Fitting a minibinder to a bacterial DUF4258 protein

How does a small protein grip a surface where arginines and lysines lie beside exposed leucine, methionine and phenylalanine? Covering nonpolar groups usually pays, but taking water from a charge is costly unless a partner compensates. This site on a bacterial DUF4258 domain-containing protein poses both problems.

The target sequence is: MDYRLTRHAIEGLGERSIPLQLVEMVLADPEQQFEEDGLMVYQSRFEGTQGKTYLLRVFVNTAVSPARVVTVYRTSKLNKYWR

Our starting minibinder, 81 residues long, is: QNYYEEDGGSDQLLIDNLYMMMQIAYGKPSPSLQSKFDKLVNMDREGQIKQIEAMIEKFKKNPKLAKVVLEAEAILKKLSQ

Here is the predicted structure of the unmutated complex.
Amino acid sequence: MDYRLTRHAIEGLGERSIPLQLVEMVLADPEQQFEEDGLMVYQSRFEGTQGKTYLLRVFVNTAVSPARVVTVYRTSKLNKYWR
Amino acid sequence: QNYYEEDGGSDQLLIDNLYMMMQIAYGKPSPSLQSKFDKLVNMDREGQIKQIEAMIEKFKKNPKLAKVVLEAEAILKKLSQ
Repeated sequence: MDYRLTRHAIEGLGERSIPLQLVEMVLADPEQQFEEDGLMVYQSRFEGTQGKTYLLRVFVNTAVSPARVVTVYRTSKLNKYWR
Repeated sequence: QNYYEEDGGSDQLLIDNLYMMMQIAYGKPSPSLQSKFDKLVNMDREGQIKQIEAMIEKFKKNPKLAKVVLEAEAILKKLSQ
């Protein structure tokens, strides 16, 4: 899908130390996608070291073209967010 | 920001980023690669810096790893702060 990151999302990547390539990979081939609070959520799991698993969640406004990536964050709390 | 719930922001998170970037470049990591990164996480900061510097020199020889090298260089800058 055609998309651009908002300034807020770009700044958030830097603040959270999230490489843009992880976001690109999730948006190209998400493990899960669903609507939450008027945004599309695209999310995938990534392996870390020492057996850790992270969930990267990408929030997208798909009501505009190109779509706008509004927020991105990474969490280890899969039980809370994995569907 | 209450919308977010996140973990990380430690040296381990930075090394996990590099590990994830290697997975993007080569797919599922071998047990040998997993072991190398698990050892790297357990090193002190000076050891981590030295090992990442060595990895950069090796990875620069492979154009397929150009993005991994960029991430490794960014991590060195953060670890040196």

Every structure and binding verdict here comes from computation, not experiment. At the start, the binder's acidic N-terminal loop lies along target Arg16, Arg74, Lys77 and Lys80. Its first helix crosses target Pro19, Leu22, Phe46 and Tyr54, with support from the second and fourth helices. All replacements are in the binder, and each design is built on and compared with the running best.

Can you tell me whether p.Asp7Gln with p.Phe37Ser improves affinity? No, predicted affinity drops sharply. In the loop, binder Asp7 hydrogen-bonds to target Ser76 and pairs backbones with Arg74, while the second helix's Phe37 grazes target Thr49. The variant cannot be placed reliably, and we cannot divide the blame.

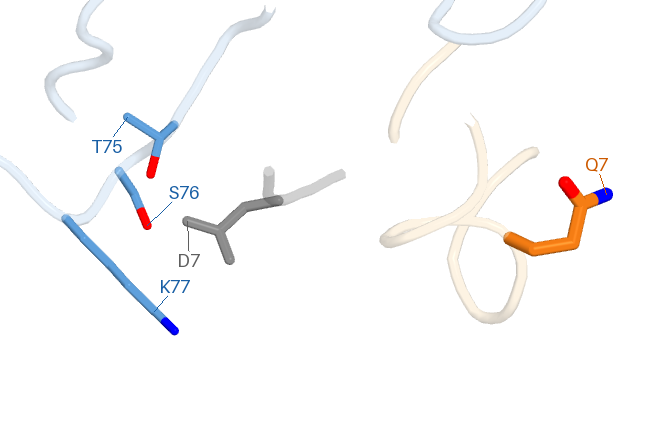
The p.Asp7Gln variant is laid onto the earlier pose, with the old side chain gray, the new one orange, and target Thr75, Ser76 and Lys77 blue. The close-ups each come from a single predicted structure, whose polar contacts are dashed; the text goes by what most predictions agree on, which may be fewer bonds.

Which bin takes p.Glu6Asp: stronger binder, weaker binder, or no change? No change is predicted. The shorter acid gives up a salt bridge to target Arg16 and only brushes Arg74, suggesting that this bridge is dispensable. We keep the starting design.

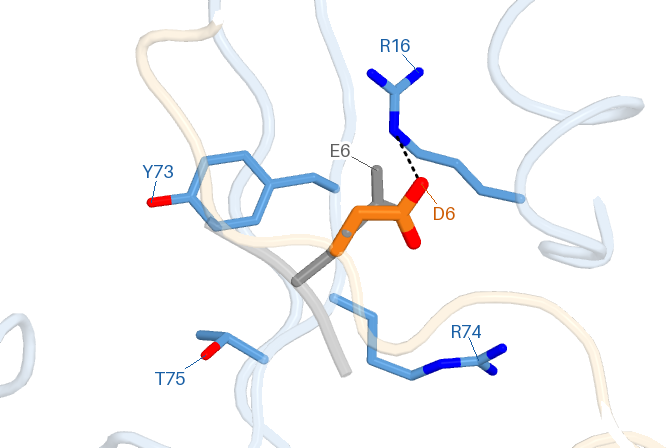
Here p.Glu6Asp appears with target Arg16, Tyr73, Arg74 and Thr75.

What affinity change do you expect from p.Tyr4Trp, p.Glu6Leu and p.Leu14Glu together? A predicted decrease, so we leave them behind. Tryptophan loses the tyrosine's contacts with target Arg16 and Tyr73, and the new leucine meets Tyr73 instead of bridging to Arg16. Binder position 14 stays marginal, while binder Glu5 loses its bridge to target Lys77. Poorer charge pairing may contribute.

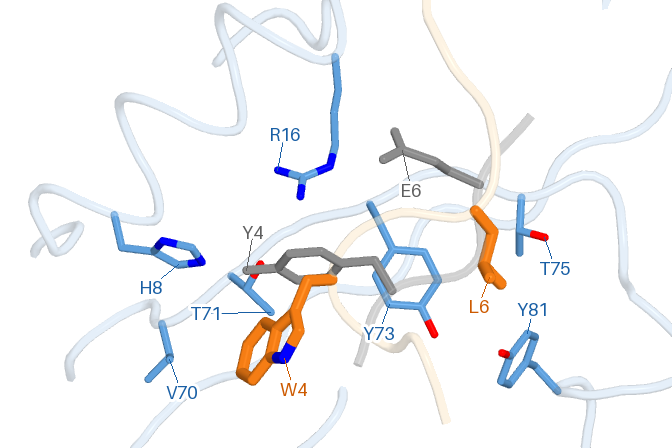
Both p.Glu6Leu and p.Tyr4Trp are shown, with target residues including Arg16, Thr71 and Tyr73.

A quick check on p.Gly8Glu with p.Ile24Leu: gain, loss, or wash? A predicted gain, and this becomes the running best. On the first helix, leucine keeps isoleucine's contacts with target Leu22 and Met25 and adds Gln21, perhaps because it branches farther from the backbone. The loop's new glutamate finds no steady partner, but neither replacement is tested alone.

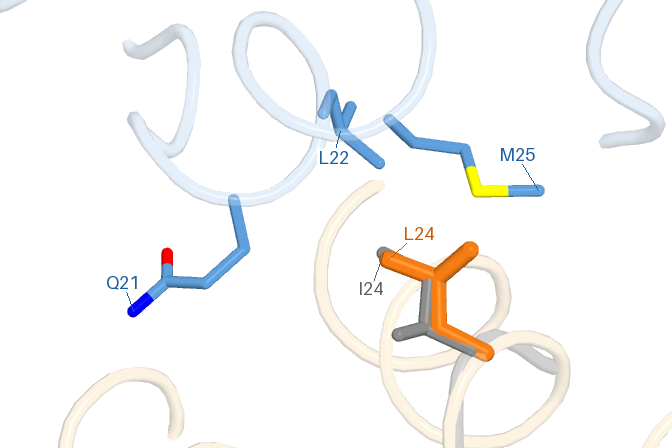
This view shows p.Ile24Leu with target Gln21, Leu22 and Met25.

Would you say that p.Lys58Glu improves affinity? No, computed affinity falls steeply, and lysine stays. Neither side chain at this third-helix position holds the target. Elsewhere, binder Met20, Asn42 and Glu71 lose contacts with target Glu47, Gln50 and Pro19, respectively, but the contacts do not explain how this charge reversal acts from afar.

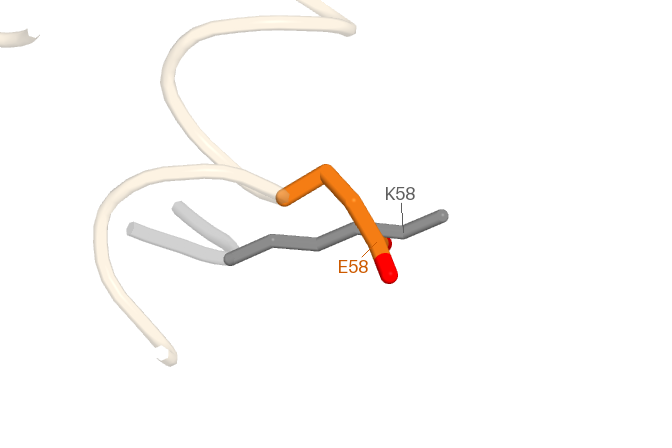
No target residue lies close enough to p.Lys58Glu to be drawn.

Where would you sort p.Met20Ile: stronger, weaker, or unchanged? Stronger, by prediction, and it joins the running best. On the first helix, methionine touches target Leu22, Phe46, Glu47 and Tyr54, whereas isoleucine keeps just Leu22 and Phe46. A stiffer, branched side chain may sacrifice less freedom when it settles against this nonpolar patch.

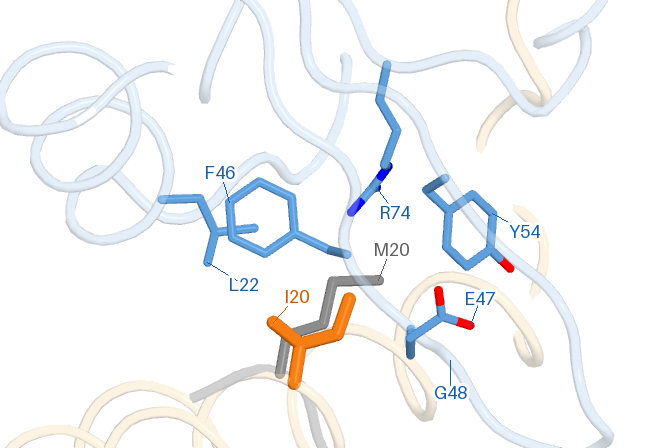
Target Leu22, Phe46, Glu47 and Tyr54 are drawn around p.Met20Ile.

What is the expected affinity change for p.Glu6Asp with p.Lys36Glu? None to speak of, so neither is kept. Aspartate trades the bridge to target Arg16 for backbone pairing with Arg74 and contact with Thr75. Position 36, on the binder's second helix, has no lasting partner with either charge.

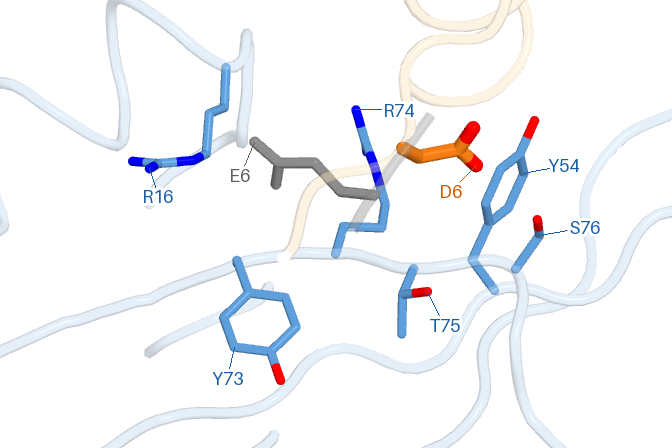
Here p.Glu6Asp is drawn with target Arg16, Arg74, Thr75 and Ser76.

And p.Glu6Asp alone on this running best: gain, loss, or wash? A predicted wash, and glutamate stays. Aspartate rests against target Thr75, and losing the Arg16 bridge again carries no evident net cost.

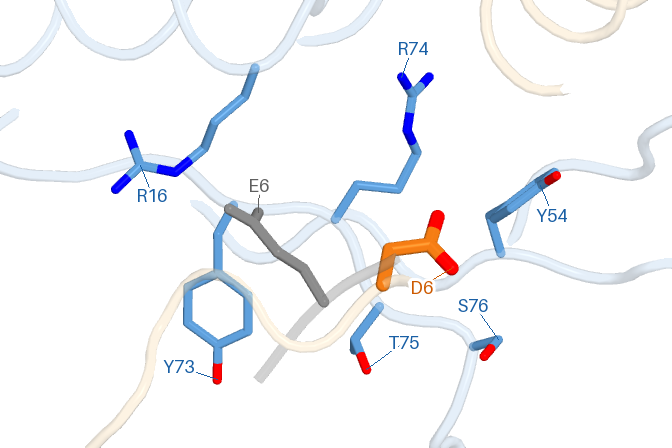
Target Arg16, Tyr73 and Thr75 accompany p.Glu6Asp.

Could you tell me whether p.Gln1His with p.Asn17Asp improves affinity? No, predicted affinity plunges, no trustworthy pose emerges, and both are dropped. Binder Gln1 has no steady contact, but the first helix's Asn17 lies against target Pro19 and hydrogen-bonds to Arg74 and the Ser17 backbone. An amide both donates and accepts hydrogen bonds, whereas a carboxylate only accepts, which may be the trouble.

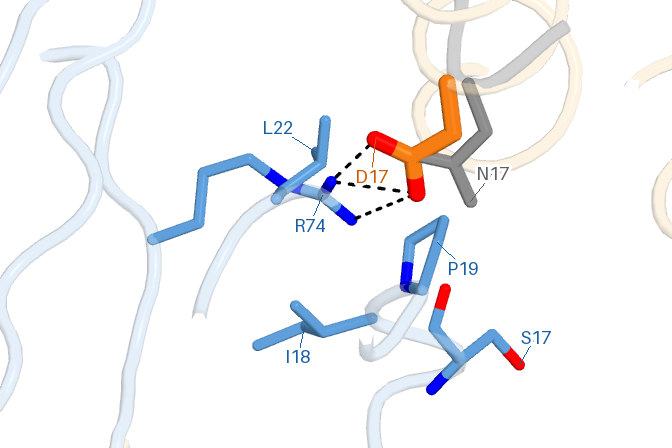
This close-up shows p.Asn17Asp with target Ser17, Pro19 and Arg74.

Does p.Lys67Asn belong under stronger, weaker, or no change? No change in modelled affinity, so it is not kept. On the fourth helix, lysine skims target Gln21, while asparagine hydrogen-bonds to it. The new bond may merely replace one with water.

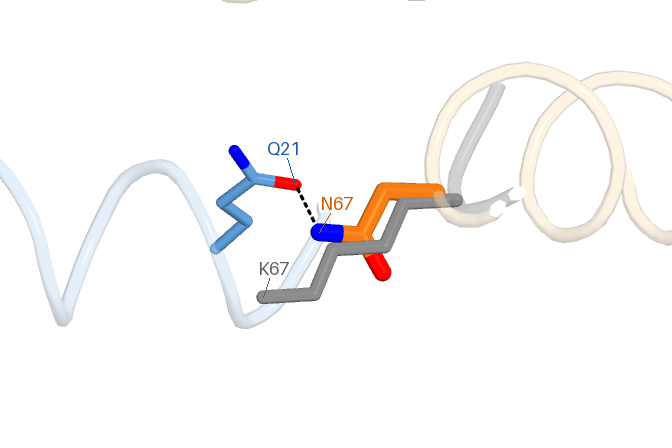
Target Gln21 is shown beside p.Lys67Asn.

How should affinity change with p.Glu6Asp, p.Gln12Glu and p.Ala74Ile? An increase is predicted, and all three enter the running best. Binder Asp6 leaves target Arg16 to form salt bridges with Lys77 and Lys80 and hydrogen bonds with Thr75 and Tyr81. Binder Asp7 now pairs with target Arg16, and binder Glu8 with the backbone of target Arg74. Binder position 12 loses its faint contacts, and the fourth helix's position 74 has no steady ones before or after. The rearranged loop plausibly helps, but p.Glu6Asp alone is neutral, so its companions seem to matter.

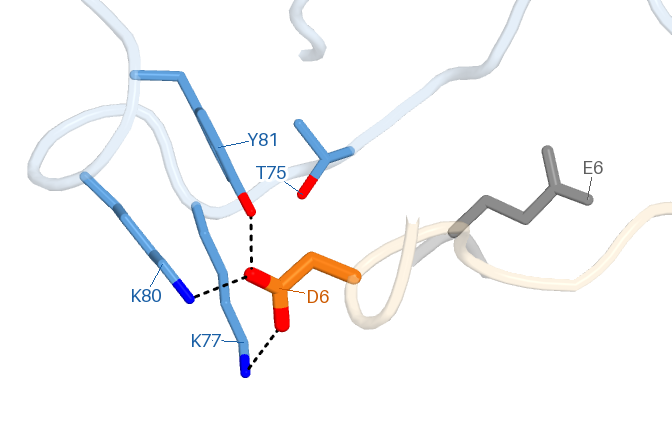
With the old binder laid onto the new pose, p.Glu6Asp appears beside target Thr75, Lys77, Lys80 and Tyr81.

A quick check on p.Gln1Ser: gain, loss, or wash? A computed wash, and the running best stands. Neither residue at the binder's tip engages the target steadily.

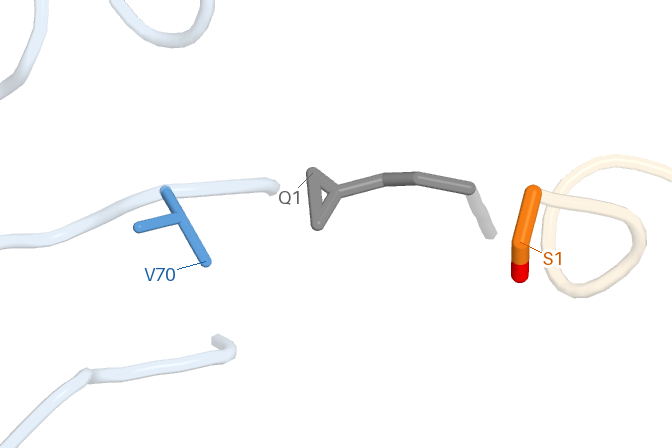
Here p.Gln1Ser is drawn with target Val70.

Can anyone tell me whether p.Tyr4Ile with p.Asp16Thr improves affinity? No, predicted affinity drops greatly, and neither stays. Isoleucine loses the tyrosine's contact with target Thr71. On the first helix, threonine keeps a hydrogen bond to target Thr49 but lacks aspartate's bond to that residue's backbone. The pose shifts and the loop's bridges to target Lys80 break, perhaps because two anchors loosen together.

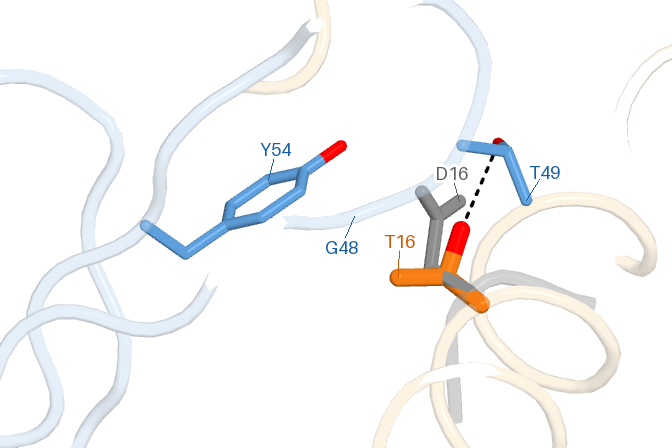
Target Gly48, Thr49 and Tyr54 are drawn around p.Asp16Thr.

Which bin takes p.Glu71Arg: stronger, weaker, or no change? Much weaker, by prediction, so glutamate stays. Both side chains reach target Pro19 from the fourth helix, though binder Glu8 loses its hydrogen bond to target Thr75 and binder Leu24 leaves target Gln21. Added positive charge may suit this basic site poorly; the local contact offers no explanation.

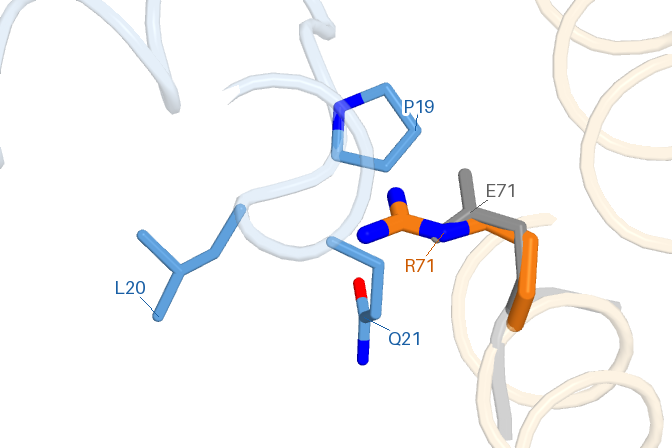
This view shows p.Glu71Arg with target Pro19, Leu20 and Gln21.

What is the expected affinity change for p.Glu8Asp with p.Asn17Pro? A large decrease, with no dependable pose, so we discard both. Binder Glu8 hydrogen-bonds along target Arg74, Thr75 and Ser76, where a shorter acid may fit less well. Proline removes the amide that links to target Ser17 and Arg74, and may distort the first helix. Either could be responsible.

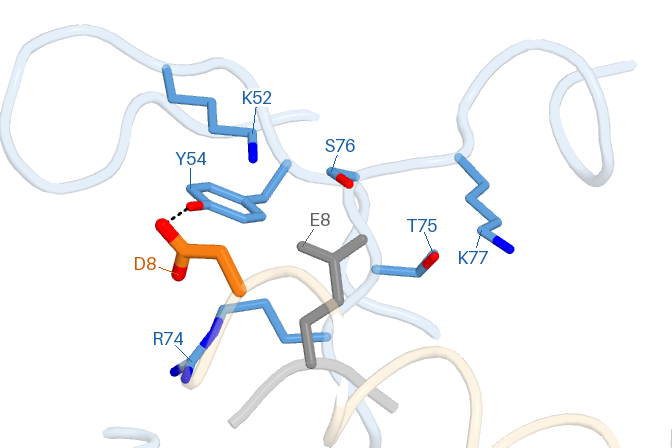
Target Arg74, Thr75 and Ser76 appear beside p.Glu8Asp.

Now p.Ser10Ala with p.Phe37Arg: gain, loss, or wash? A heavy predicted loss, and the running best stands. The loop's serine only grazes target Arg16 and Ser17, and the phenylalanine target Thr49, yet the variant finds no convincing placement. These light contacts explain little; perhaps the aromatic ring supports the binder's own fold.

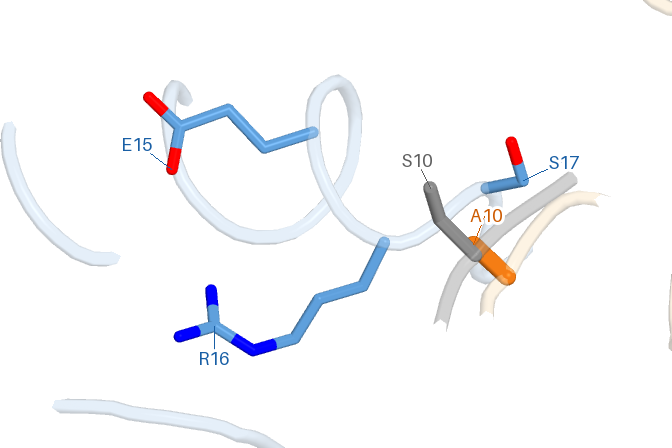
Here p.Ser10Ala is shown with target Glu15, Arg16 and Ser17.

Would you tell me whether p.Tyr4His, p.Asp16Thr and p.Leu24Gln improve affinity? No, modelled affinity drops, and none is kept. Histidine meets target Tyr73 instead of Thr71, threonine again misses the backbone of target Thr49, and glutamine keeps target Met25 but loses Gln21. Any of these could contribute.

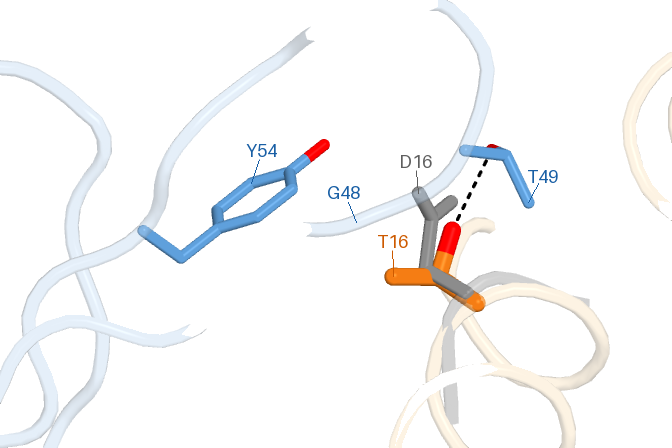
This close-up shows p.Asp16Thr with target Gly48, Thr49 and Tyr54.

How would you sort p.Asp7Gln with p.Asp38Gln: stronger, weaker, or unchanged? Weaker, by prediction, so both acids stay. Binder Gln7 reduces the salt bridge with target Arg16 to a hydrogen bond, and the second helix's Gln38 loses aspartate's bond to the backbone of target Gln50. Short, charged acceptors may suit these partners better.

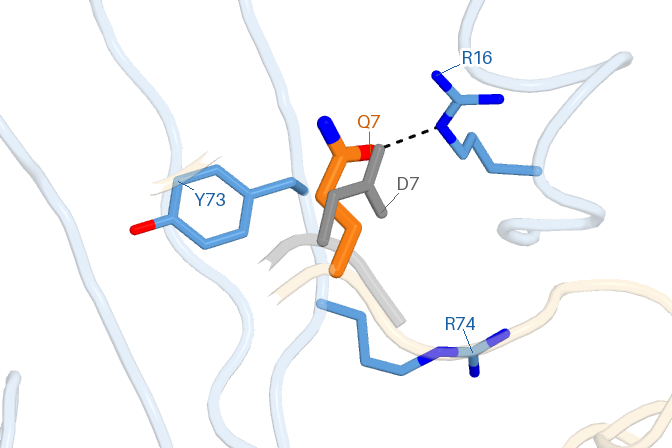
Target Arg16, Tyr73 and Arg74 accompany p.Asp7Gln.

What affinity change do you expect from p.Ser10Leu? A large predicted decrease, so serine stays. Leucine still brushes target Ser17, but binder Asp6 loses its links to target Thr75 and Lys77, and new bridges to target Lys52 apparently fail to compensate. Nonpolar bulk here may disturb the loop's path.

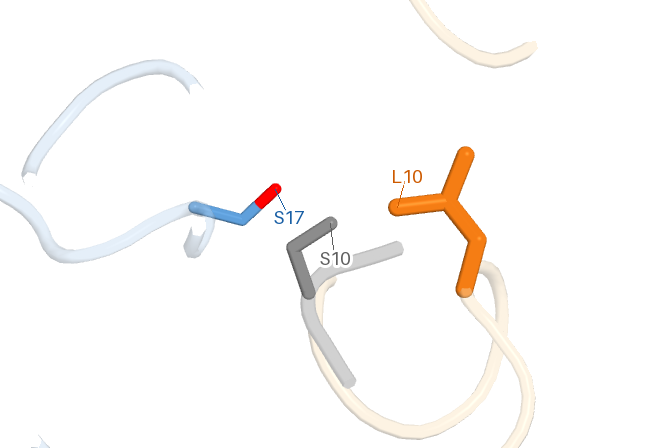
With the old binder laid onto the new pose, p.Ser10Leu appears beside target Ser17.

The overall best carries p.Glu6Asp, p.Gly8Glu, p.Gln12Glu, p.Met20Ile, p.Ile24Leu and p.Ala74Ile. It is predicted to bind far better than the start, with a confidently modelled interface.

Its sequence is: QNYYEDDEGSDELLIDNLYIMMQLAYGKPSPSLQSKFDKLVNMDREGQIKQIEAMIEKFKKNPKLAKVVLEAEIILKKLSQ

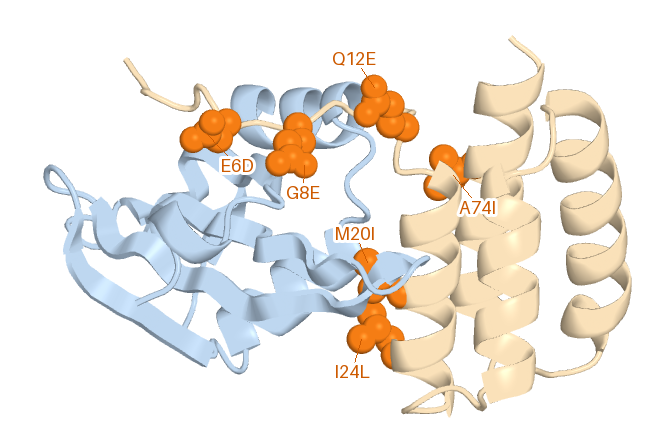
The whole final complex shows the target in pale blue, the binder in pale orange, and side chains that differ from the start as orange spheres.

So what does this target want? The predictions favor an acidic binder loop, with Glu5, Asp6 and Asp7 facing target Lys80, Lys77 and Arg16, and binder Glu8 running along target Arg74 to Ser76. On the first helix, they favor aspartate at 16 for target Thr49, asparagine at 17 for target Ser17 and Arg74, and branched nonpolar side chains: isoleucine at 20 for target Leu22 and Phe46, and leucine at 24 for target Gln21 and Met25. Of these preferences, only the gain at 20 is isolated by a single replacement.

The predictions also lean toward keeping binder Tyr4, Phe37 and Asp38, again on evidence from combined replacements. They argue against leucine at binder position 10 and against reversing the charge of binder Lys58 or Glu71, so a residue that makes little contact should not be assumed free to change.